Fitting a nanobody to a DUF4440 protein from Hyellaceae

A site that mixes aromatic and aliphatic side chains with acids and bases poses a double problem: a binder must cover the nonpolar surface while providing partners for the charges it shields from water. The target here, a DUF4440 domain-containing protein from Hyellaceae, spreads such a site across helices, strands and loops.

The target sequence is: MKISDEDFNELKDLEEKLWKAETRFDKNWMNKVLSSDFFEIGRSGKTYTREMTICCEPSEIPADLPLSNFKVSLIREDIAQVTYISSVNYQDGLEKGLRSSLWSKQSGEWKLEFHQGTPLYSAE

The starting binder, a nanobody of 116 residues, is: QVQLVESGGGLVRTGGSLRLSCAASGSFFRNSDMKWYRQAPGLQREWIATIEDEDNPNYASSVEGRFTGSRENEETVYLYLNNLEPEDTAVYYCEVEYGDYGVSYWGQGTQVTVSS

The predicted pose of the binder on its target:
Amino acid sequence: MKISDEDFNELKDLEEKLWKAETRFDKNWMNKVLSSDFFEIGRSGKTYTREMTICCEPSEIPADLPLSNFKVSLIREDIAQVTYISSVNYQDGLEKGLRSSLWSKQSGEWKLEFHQGTPLYSAE
Amino acid sequence: QVQLVESGGGLVRTGGSLRLSCAASGSFFRNSDMKWYRQAPGLQREWIATIEDEDNPNYASSVEGRFTGSRENEETVYLYLNNLEPEDTAVYYCEVEYGDYGVSYWGQGTQVTVSS
Repeated sequence: MKISDEDFNELKDLEEKLWKAETRFDKNWMNKVLSSDFFEIGRSGKTYTREMTICCEPSEIPADLPLSNFKVSLIREDIAQVTYISSVNYQDGLEKGLRSSLWSKQSGEWKLEFHQGTPLYSAE
Repeated sequence: QVQLVESGGGLVRTGGSLRLSCAASGSFFRNSDMKWYRQAPGLQREWIATIEDEDNPNYASSVEGRFTGSRENEETVYLYLNNLEPEDTAVYYCEVEYGDYGVSYWGQGTQVTVSS
């Protein structure tokens, strides 16, 4: 299945907005983007519910944008798997992670169903 | 609503001991791993300990055997600093990651000063 350029660009924009403080901590925007059954597995291995993700206090998000190695695979016409590499400039150094997100198109709108981050350990 | 507060820093002589504490507040910090960092003047912030919600603390090699971390409860951890040396002089911070997307919370830090 081939994703349209429009859907690819929309999914990329939505995913990148999750890495920006101004949208990530906008509760109205998050409530629109997250599906009702959303949950995530953090890079630590802990799970977070939709409410936990939406209601967290604002912080800096020192991530590099645009997201690198951004790929979209249509599993079905209305189900997209998104993968990319994140780069976050934490106080103790740069951390890269492998990311996987599952999006579904509901009533013409993409909704985030699931996100998981897996840290990349240093090869050096 | 979410706050991390370190305390217990101060001035101590070489060979002395201190107990640092970190208290996290907020409805979503239960079972979170809490980490200790320190930053000496002119240096980058350095990870020194991770205190998990189970009994598996991890330490940087620079402090292993001298520093001991413990969890009081799901929202409070301690770091016992023993056999302190002038090189341990730093601001000590606690940190918690929350969710994903690079969200993390830091306390204001507590100063530890070790005099000769």

Residues are numbered sequentially, not by an antibody scheme. Every structure and change in binding described here is computed, and none is measured.

At the outset, the binder works mainly through its third complementarity-determining loop, CDR3. Its Tyr101 rests against the target's Leu18, Trp19 and His115, while its Glu97 and Asp100 form salt bridges with the target's Arg43 and Arg99. Each round alters the best design so far, called the parent sequence.

Round 1 puts isoleucine in place of Gly102, and interaction with the target is predicted to be strongly disfavoured. This CDR3 glycine just grazes the target's Trp19, Ile61, Val88 and Tyr90, whereas the variant has no reliable bound structure. A branched side chain may simply not fit, or the loop may need glycine's flexibility.

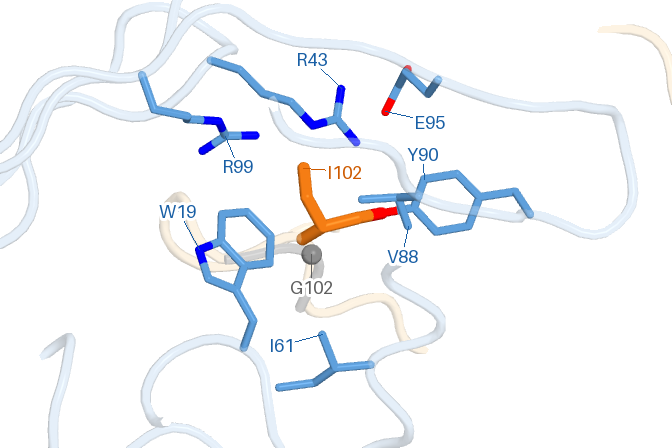
Isoleucine in place of Gly102, with the old side chain gray, the new one orange, and target residues including Trp19, Ile61 and Tyr90 blue. Dashes in these pictures mark polar contacts in a single prediction; the text follows the consensus of the predictions, so the two can differ.

In round 2, lysine in place of Asn31 yields a binder predicted to grip more firmly. The CDR1 asparagine only brushes the target's Lys46, and the lysine makes no lasting contact. Elsewhere, binder Tyr101 gains packing against target Arg24, but several polar links disappear. The contacts do not explain the gain. Lys31 joins the parent sequence.

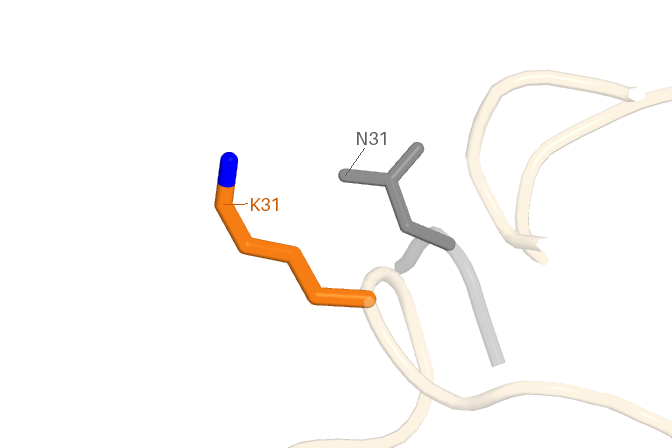
Lysine in place of Asn31, with no target residue near enough to draw.

Round 3 introduces tyrosine in place of Gly99 and valine in place of Tyr101, sharply decreasing computed affinity. In the parent, Gly99 lies near the target's Glu40 and Tyr48, and Tyr101 covers the helical patch around target Trp19. The variant cannot be placed with confidence. Crowding at one position or lost coverage at the other could be responsible.

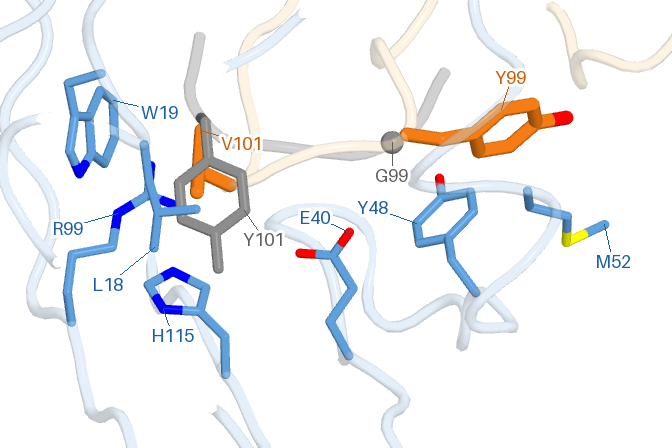
Tyrosine in place of Gly99 and valine in place of Tyr101, with target Trp19, Glu40 and Tyr48.

Should the binder carry leucine in place of Tyr101, lysine in place of Gly102, tryptophan in place of Val103 and lysine in place of Tyr105, as in round 4, its predicted affinity falls steeply. Besides revisiting positions 101 and 102, this replaces side chains that lie against the target's Phe25, Glu57 and Ser59. No dependable complex emerges, and no single swap can be blamed.

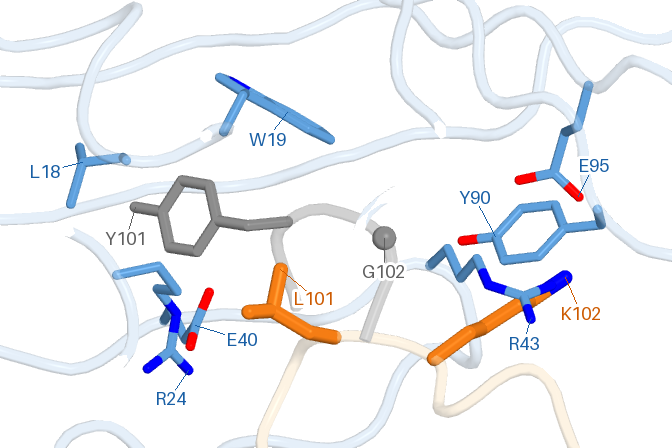
Leucine in place of Tyr101 and lysine in place of Gly102, laid onto the earlier design's pose beside target Trp19, Arg43 and Tyr90.

With arginine in place of Tyr101 in round 5, the modelled interaction is disfavoured. A ring that meets the target's Leu18, Trp19, Arg24 and His115 gives way to a flexible cation. The resulting structure is too uncertain to show why arginine suits this version of the loop less well.

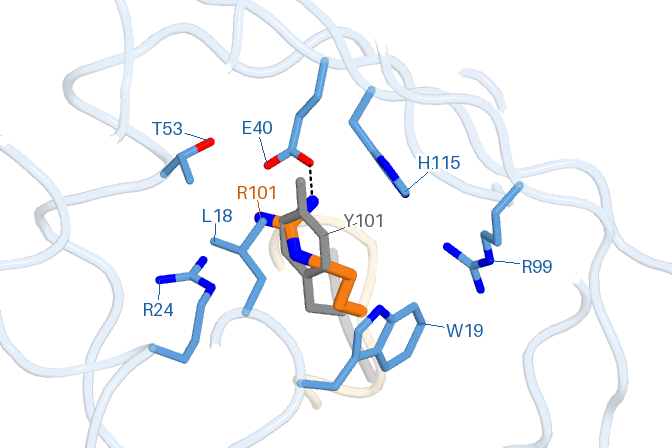
Arginine in place of Tyr101, with target Leu18, Trp19, Arg24 and His115.

Valine in place of Ser104, in round 6, gives a binder expected to hold less firmly. The CDR3 serine skims the target's Ser59 and Tyr90, while valine packs against Tyr90 and makes a backbone hydrogen bond to Ser59. However, binder Tyr101 loses touch with target Arg24, so the local gain may carry a cost elsewhere in the loop.

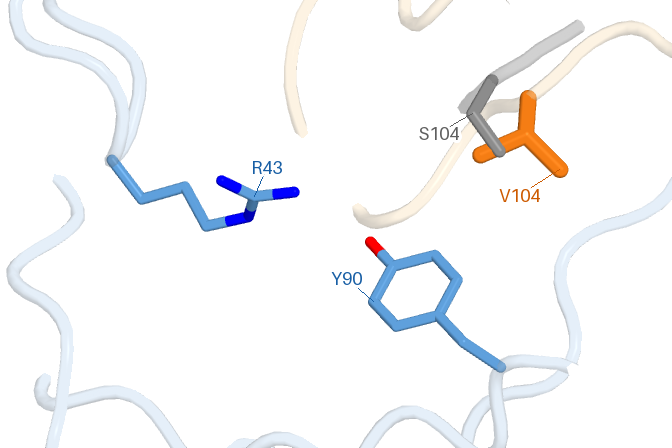
Valine in place of Ser104, with target Arg43 and Tyr90.

Introducing methionine in place of Tyr101 and glycine in place of Ser104 in round 7 greatly lowers predicted affinity. The aromatic ring against target Trp19 is gone, and glycine may loosen the loop, but without a trustworthy bound structure both explanations remain conjecture. The parent sequence still differs from the start only by Lys31.

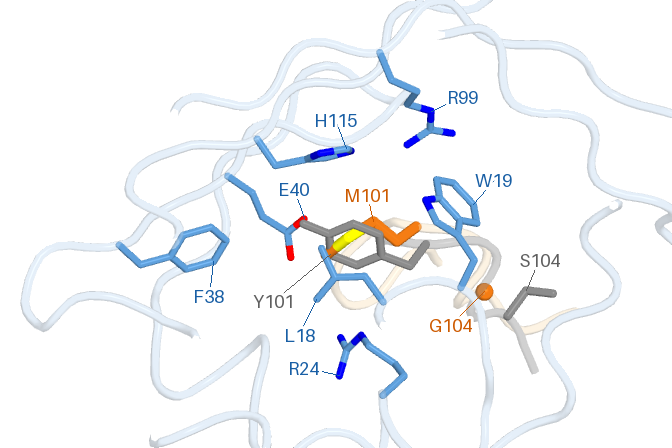
Methionine in place of Tyr101 and glycine in place of Ser104, with target Leu18, Trp19 and His115.

If the binder carries arginine in place of Glu97 and threonine in place of Asp100, as in round 8, its computed affinity rises. Position 97 gives up its salt bridge to target Arg43, now a like-charged neighbour, but pairs with the target's Asp92 and Glu95 and lies against Tyr90. Position 100 loses its bridge to target Arg99, yet turns a close approach between two acids into a hydrogen bond with target Glu40. Binder Lys35 also pairs with target Asp92. Removing two negative charges plausibly suits these acidic surroundings, and both CDR3 swaps are kept.

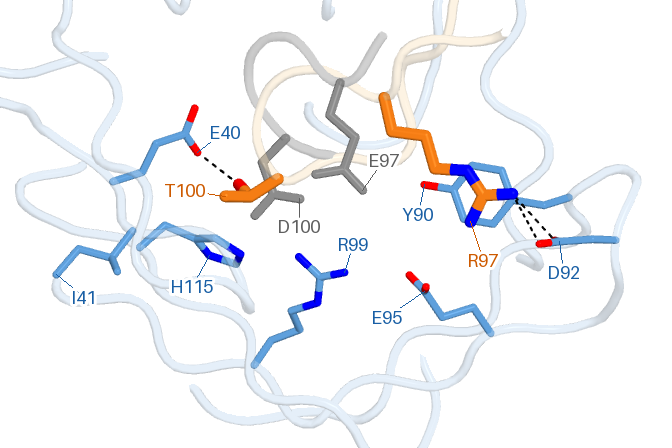
Arginine in place of Glu97 and threonine in place of Asp100, with target Glu40, Tyr90, Asp92 and Glu95.

Round 9 places tyrosine in place of Asp33 and tryptophan in place of Gly102, and binding is predicted to be heavily disfavoured. Both original residues touch the target only lightly, Asp33 from CDR1, and the variant finds no convincing position. Bulk at 102 is the natural suspect after round 1, although the tyrosine may contribute.

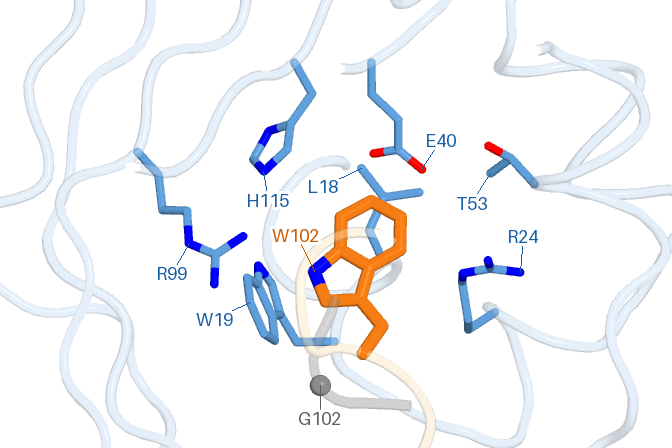
Tryptophan in place of Gly102, with target Leu18, Trp19 and Arg24.

In round 10, glutamine in place of Arg97 yields a weaker predicted grip. Glutamine keeps the packing against target Tyr90 and forms a hydrogen bond with target Arg43, but cannot make salt bridges to the target's Asp92 and Glu95. Pairing with these acids appears to be worth more than relieving the repulsion from Arg43.

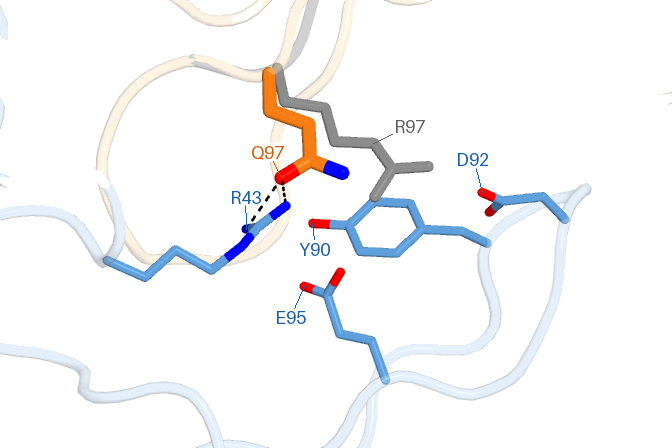
Glutamine in place of Arg97, with target Arg43, Tyr90, Asp92 and Glu95.

Round 11 again introduces valine in place of Ser104, and modelled affinity increases. The backbone hydrogen bond to target Ser59 persists, a main-chain bond to target Glu60 appears, and the side chain settles against the target's Pro62 and Tyr90. Binder Trp106 also bonds to Glu60. The parent differs from that of round 6 only at 97 and 100, so those swaps may seat the loop where a small nonpolar group becomes useful. Val104 is carried forward.

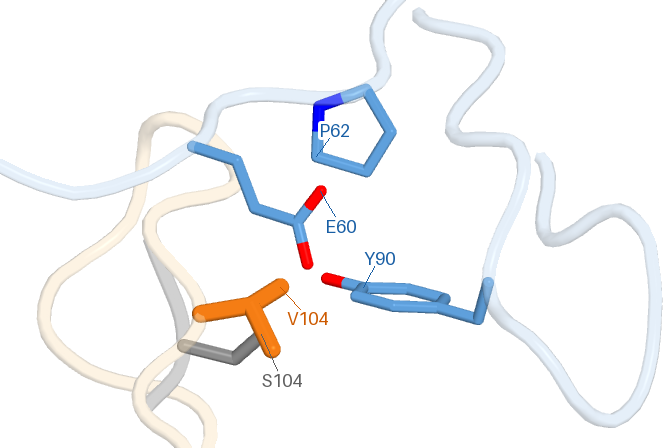
Valine in place of Ser104, with target Glu60, Pro62 and Tyr90.

Should the binder take isoleucine in place of Thr100, as in round 12, its expected affinity falls. Isoleucine packs along the target strand from Glu40 to Gly42, but loses threonine's hydrogen bond to Glu40 and its contact with target Tyr48. Since both side chains are beta-branched, the likely cost is covering a carboxylate without offering it a hydroxyl.

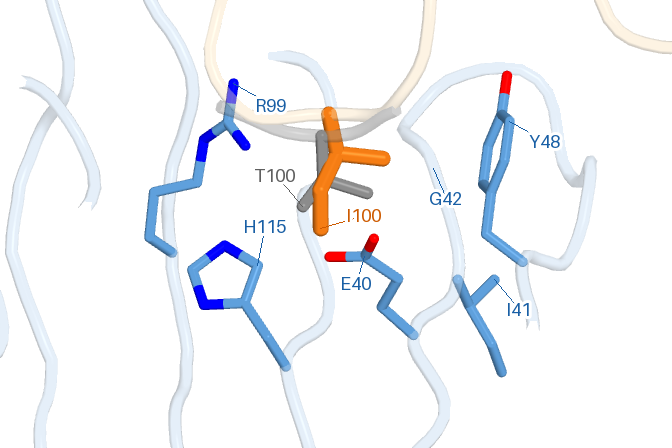
Isoleucine in place of Thr100, with target Glu40, Ile41, Gly42 and Tyr48.

Round 13 combines aspartate in place of Glu54, leucine in place of Arg97, phenylalanine in place of Tyr101 and serine in place of Val104, and the computed interaction is disfavoured. Position 54, in CDR2, has no stable contact either way. Leucine forfeits the salt bridge to target Asp92, phenylalanine the hydrogen bond to target His115, and serine the packing against the target's Pro62 and Tyr90. Any of these losses could matter.

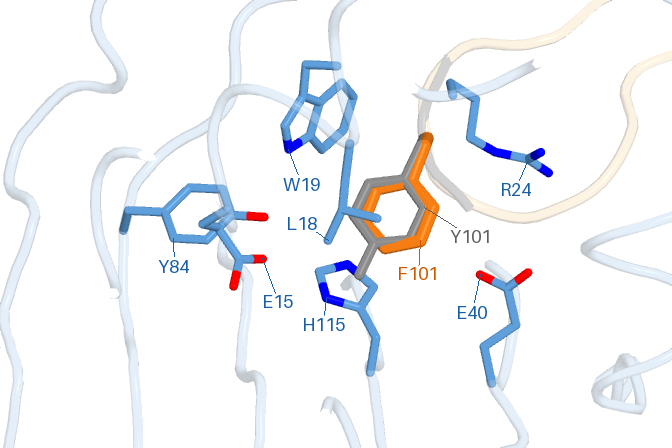
Phenylalanine in place of Tyr101, with target Leu18, Trp19, Glu40 and His115.

In round 14, arginine in place of Tyr101 and isoleucine in place of Val103 yield a binder predicted to hold more firmly. Arginine preserves the packing against the target's Leu18, Trp19 and His115 and the hydrogen bond to His115, adding a salt bridge with Glu15 and a hydrogen bond to Tyr84. Isoleucine, like valine, meets the target's Phe25 and Ile61. The contrast with round 5 could reflect Ile103 or the intervening swaps at 97, 100 and 104. Both new residues enter the parent sequence.

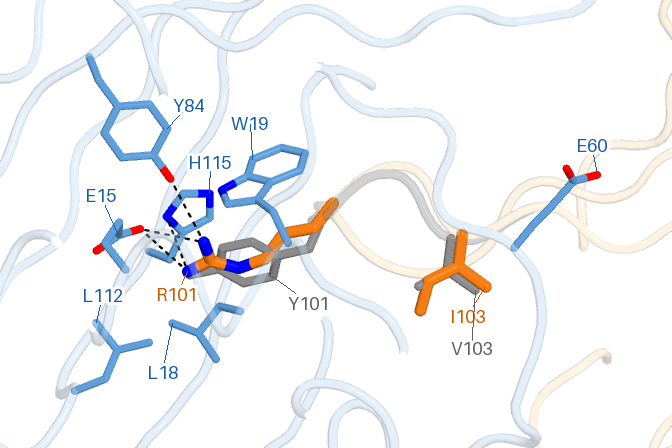
Arginine in place of Tyr101 and isoleucine in place of Val103, with target Glu15, Trp19, Tyr84 and His115.

Round 15 introduces threonine in place of Phe28, leucine in place of Ser32, arginine in place of Met34 and glycine in place of Asp55, increasing predicted affinity. In CDR1, Thr28 surrenders most of the ring's contact with the target's Glu51, Met52 and Cys55, while Leu32 packs against target Lys46, which serine hardly reaches. Positions 34 and 55 make no sustained contact before or after. The contacts offer no clear cause, and all four swaps are retained.

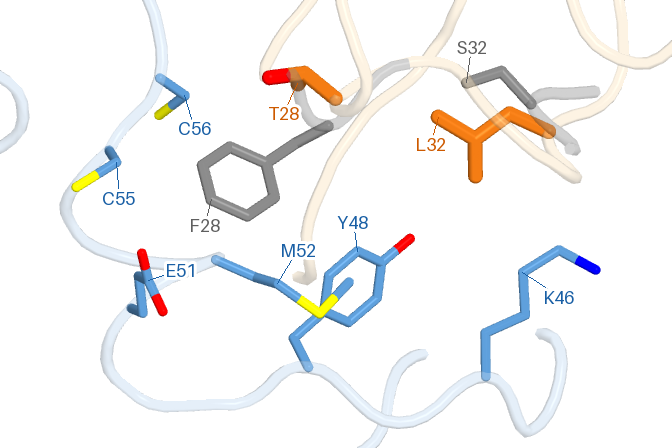
Threonine in place of Phe28 and leucine in place of Ser32, with target Lys46, Met52 and Cys55.

If the binder has tyrosine in place of Arg101 and serine in place of Val104, as in round 16, its modelled affinity drops. Tyrosine still covers the target's Leu18 and Trp19 and bonds to Glu40, but the links to Glu15 and Tyr84 vanish. Serine loses valine's packing and backbone hydrogen bonds, which, judging by round 11, may account for some or all of the decline.

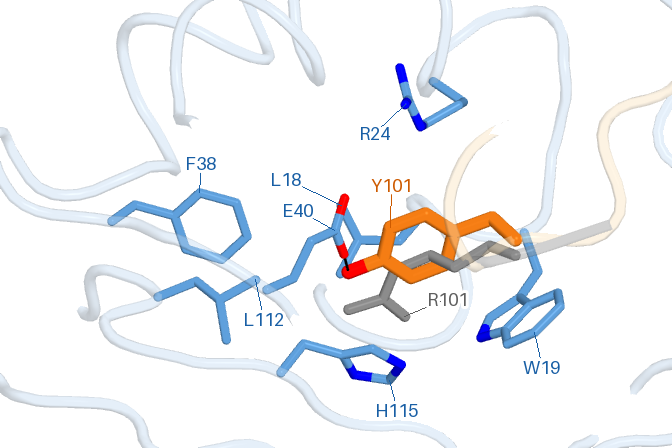
Tyrosine in place of Arg101, with target Leu18, Trp19, Arg24 and Glu40.

With isoleucine in place of Arg101 in round 17, the interaction is predicted to be essentially unaffected. Isoleucine abandons the salt bridge and hydrogen bonds and nestles against the target's Trp19, Arg24 and Ile61. Nonpolar packing can apparently substitute for that network, perhaps because it avoids the cost of stripping water from a charge. The parent sequence keeps Arg101.

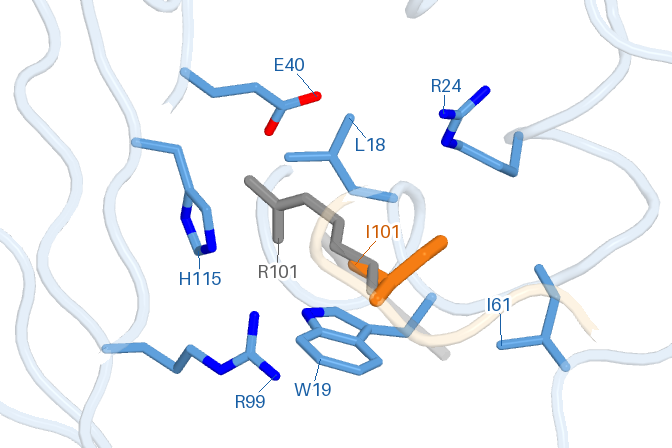
Isoleucine in place of Arg101, with target Trp19, Arg24 and Ile61.

In round 18, glycine in place of Lys31, glutamine in place of Arg97, aspartate in place of Thr100 and tyrosine in place of Arg101 give a binder expected to grip less firmly. Gly31 gains a backbone hydrogen bond to target Lys46, and Asp100 restores the salt bridge to target Arg99. Yet the bridges to the target's Asp92 and Glu15 are lost, and an acid again faces Glu40. The shift toward negative charge may outweigh the new bonds.

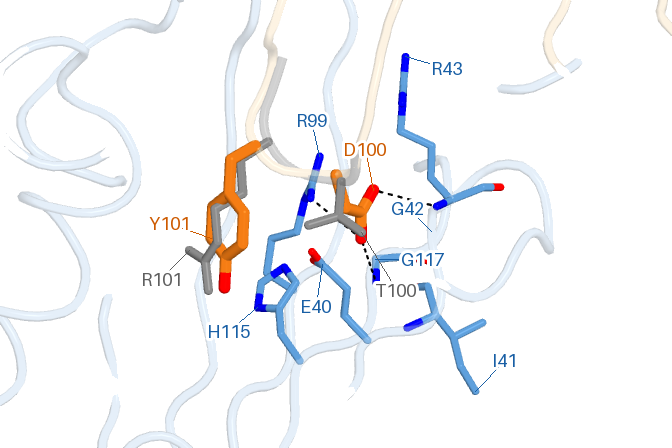
Aspartate in place of Thr100 and tyrosine in place of Arg101, with target Glu40, Arg43, Arg99 and His115.

The best design overall comes from round 15, has a confidently modelled interface, and is predicted to bind far better than the start: QVQLVESGGGLVRTGGSLRLSCAASGSTFRKLDRKWYRQAPGLQREWIATIEDEGNPNYASSVEGRFTGSRENEETVYLYLNNLEPEDTAVYYCEVRYGTRGIVYWGQGTQVTVSS

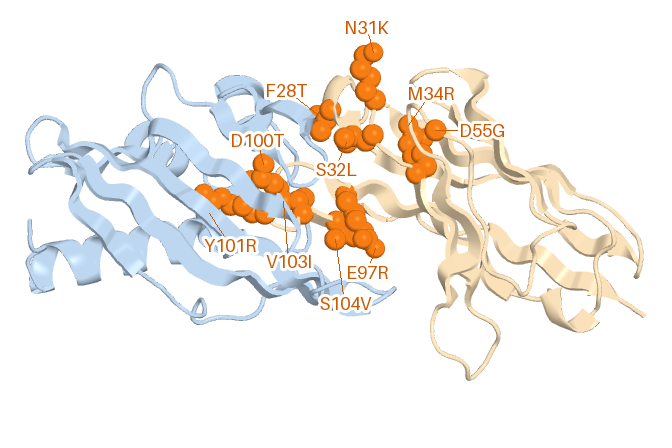
The whole final complex, with the target pale blue, the binder pale orange, and side chains that differ from the start as orange spheres.

The predictions favour a binder whose CDR3 carries the interface and answers the target's acids. Arginine at 97 pairs with target Asp92, assisted by binder Lys35, and threonine at 100 offers a hydroxyl to target Glu40. Position 101 calls for a side chain that covers target Trp19, with arginine and isoleucine serving about equally in the final loop. Branched nonpolar residues suit 103, against the target's Phe25 and Ile61, and 104, against Pro62 and Tyr90. The binder's Tyr98 and Tyr105 add packing and hydrogen bonds to the target backbone, although neither is tested alone.

The predictions argue against enlarging Gly102, removing the positive charge at 97, or making 100 purely nonpolar. Evidence against an acid at 100 or bulk at 99 comes only from combined swaps. These preferences also depend on one another: valine at 104 and arginine at 101 each lower predicted affinity in the early loop, and appear in improved designs only once their neighbours have changed.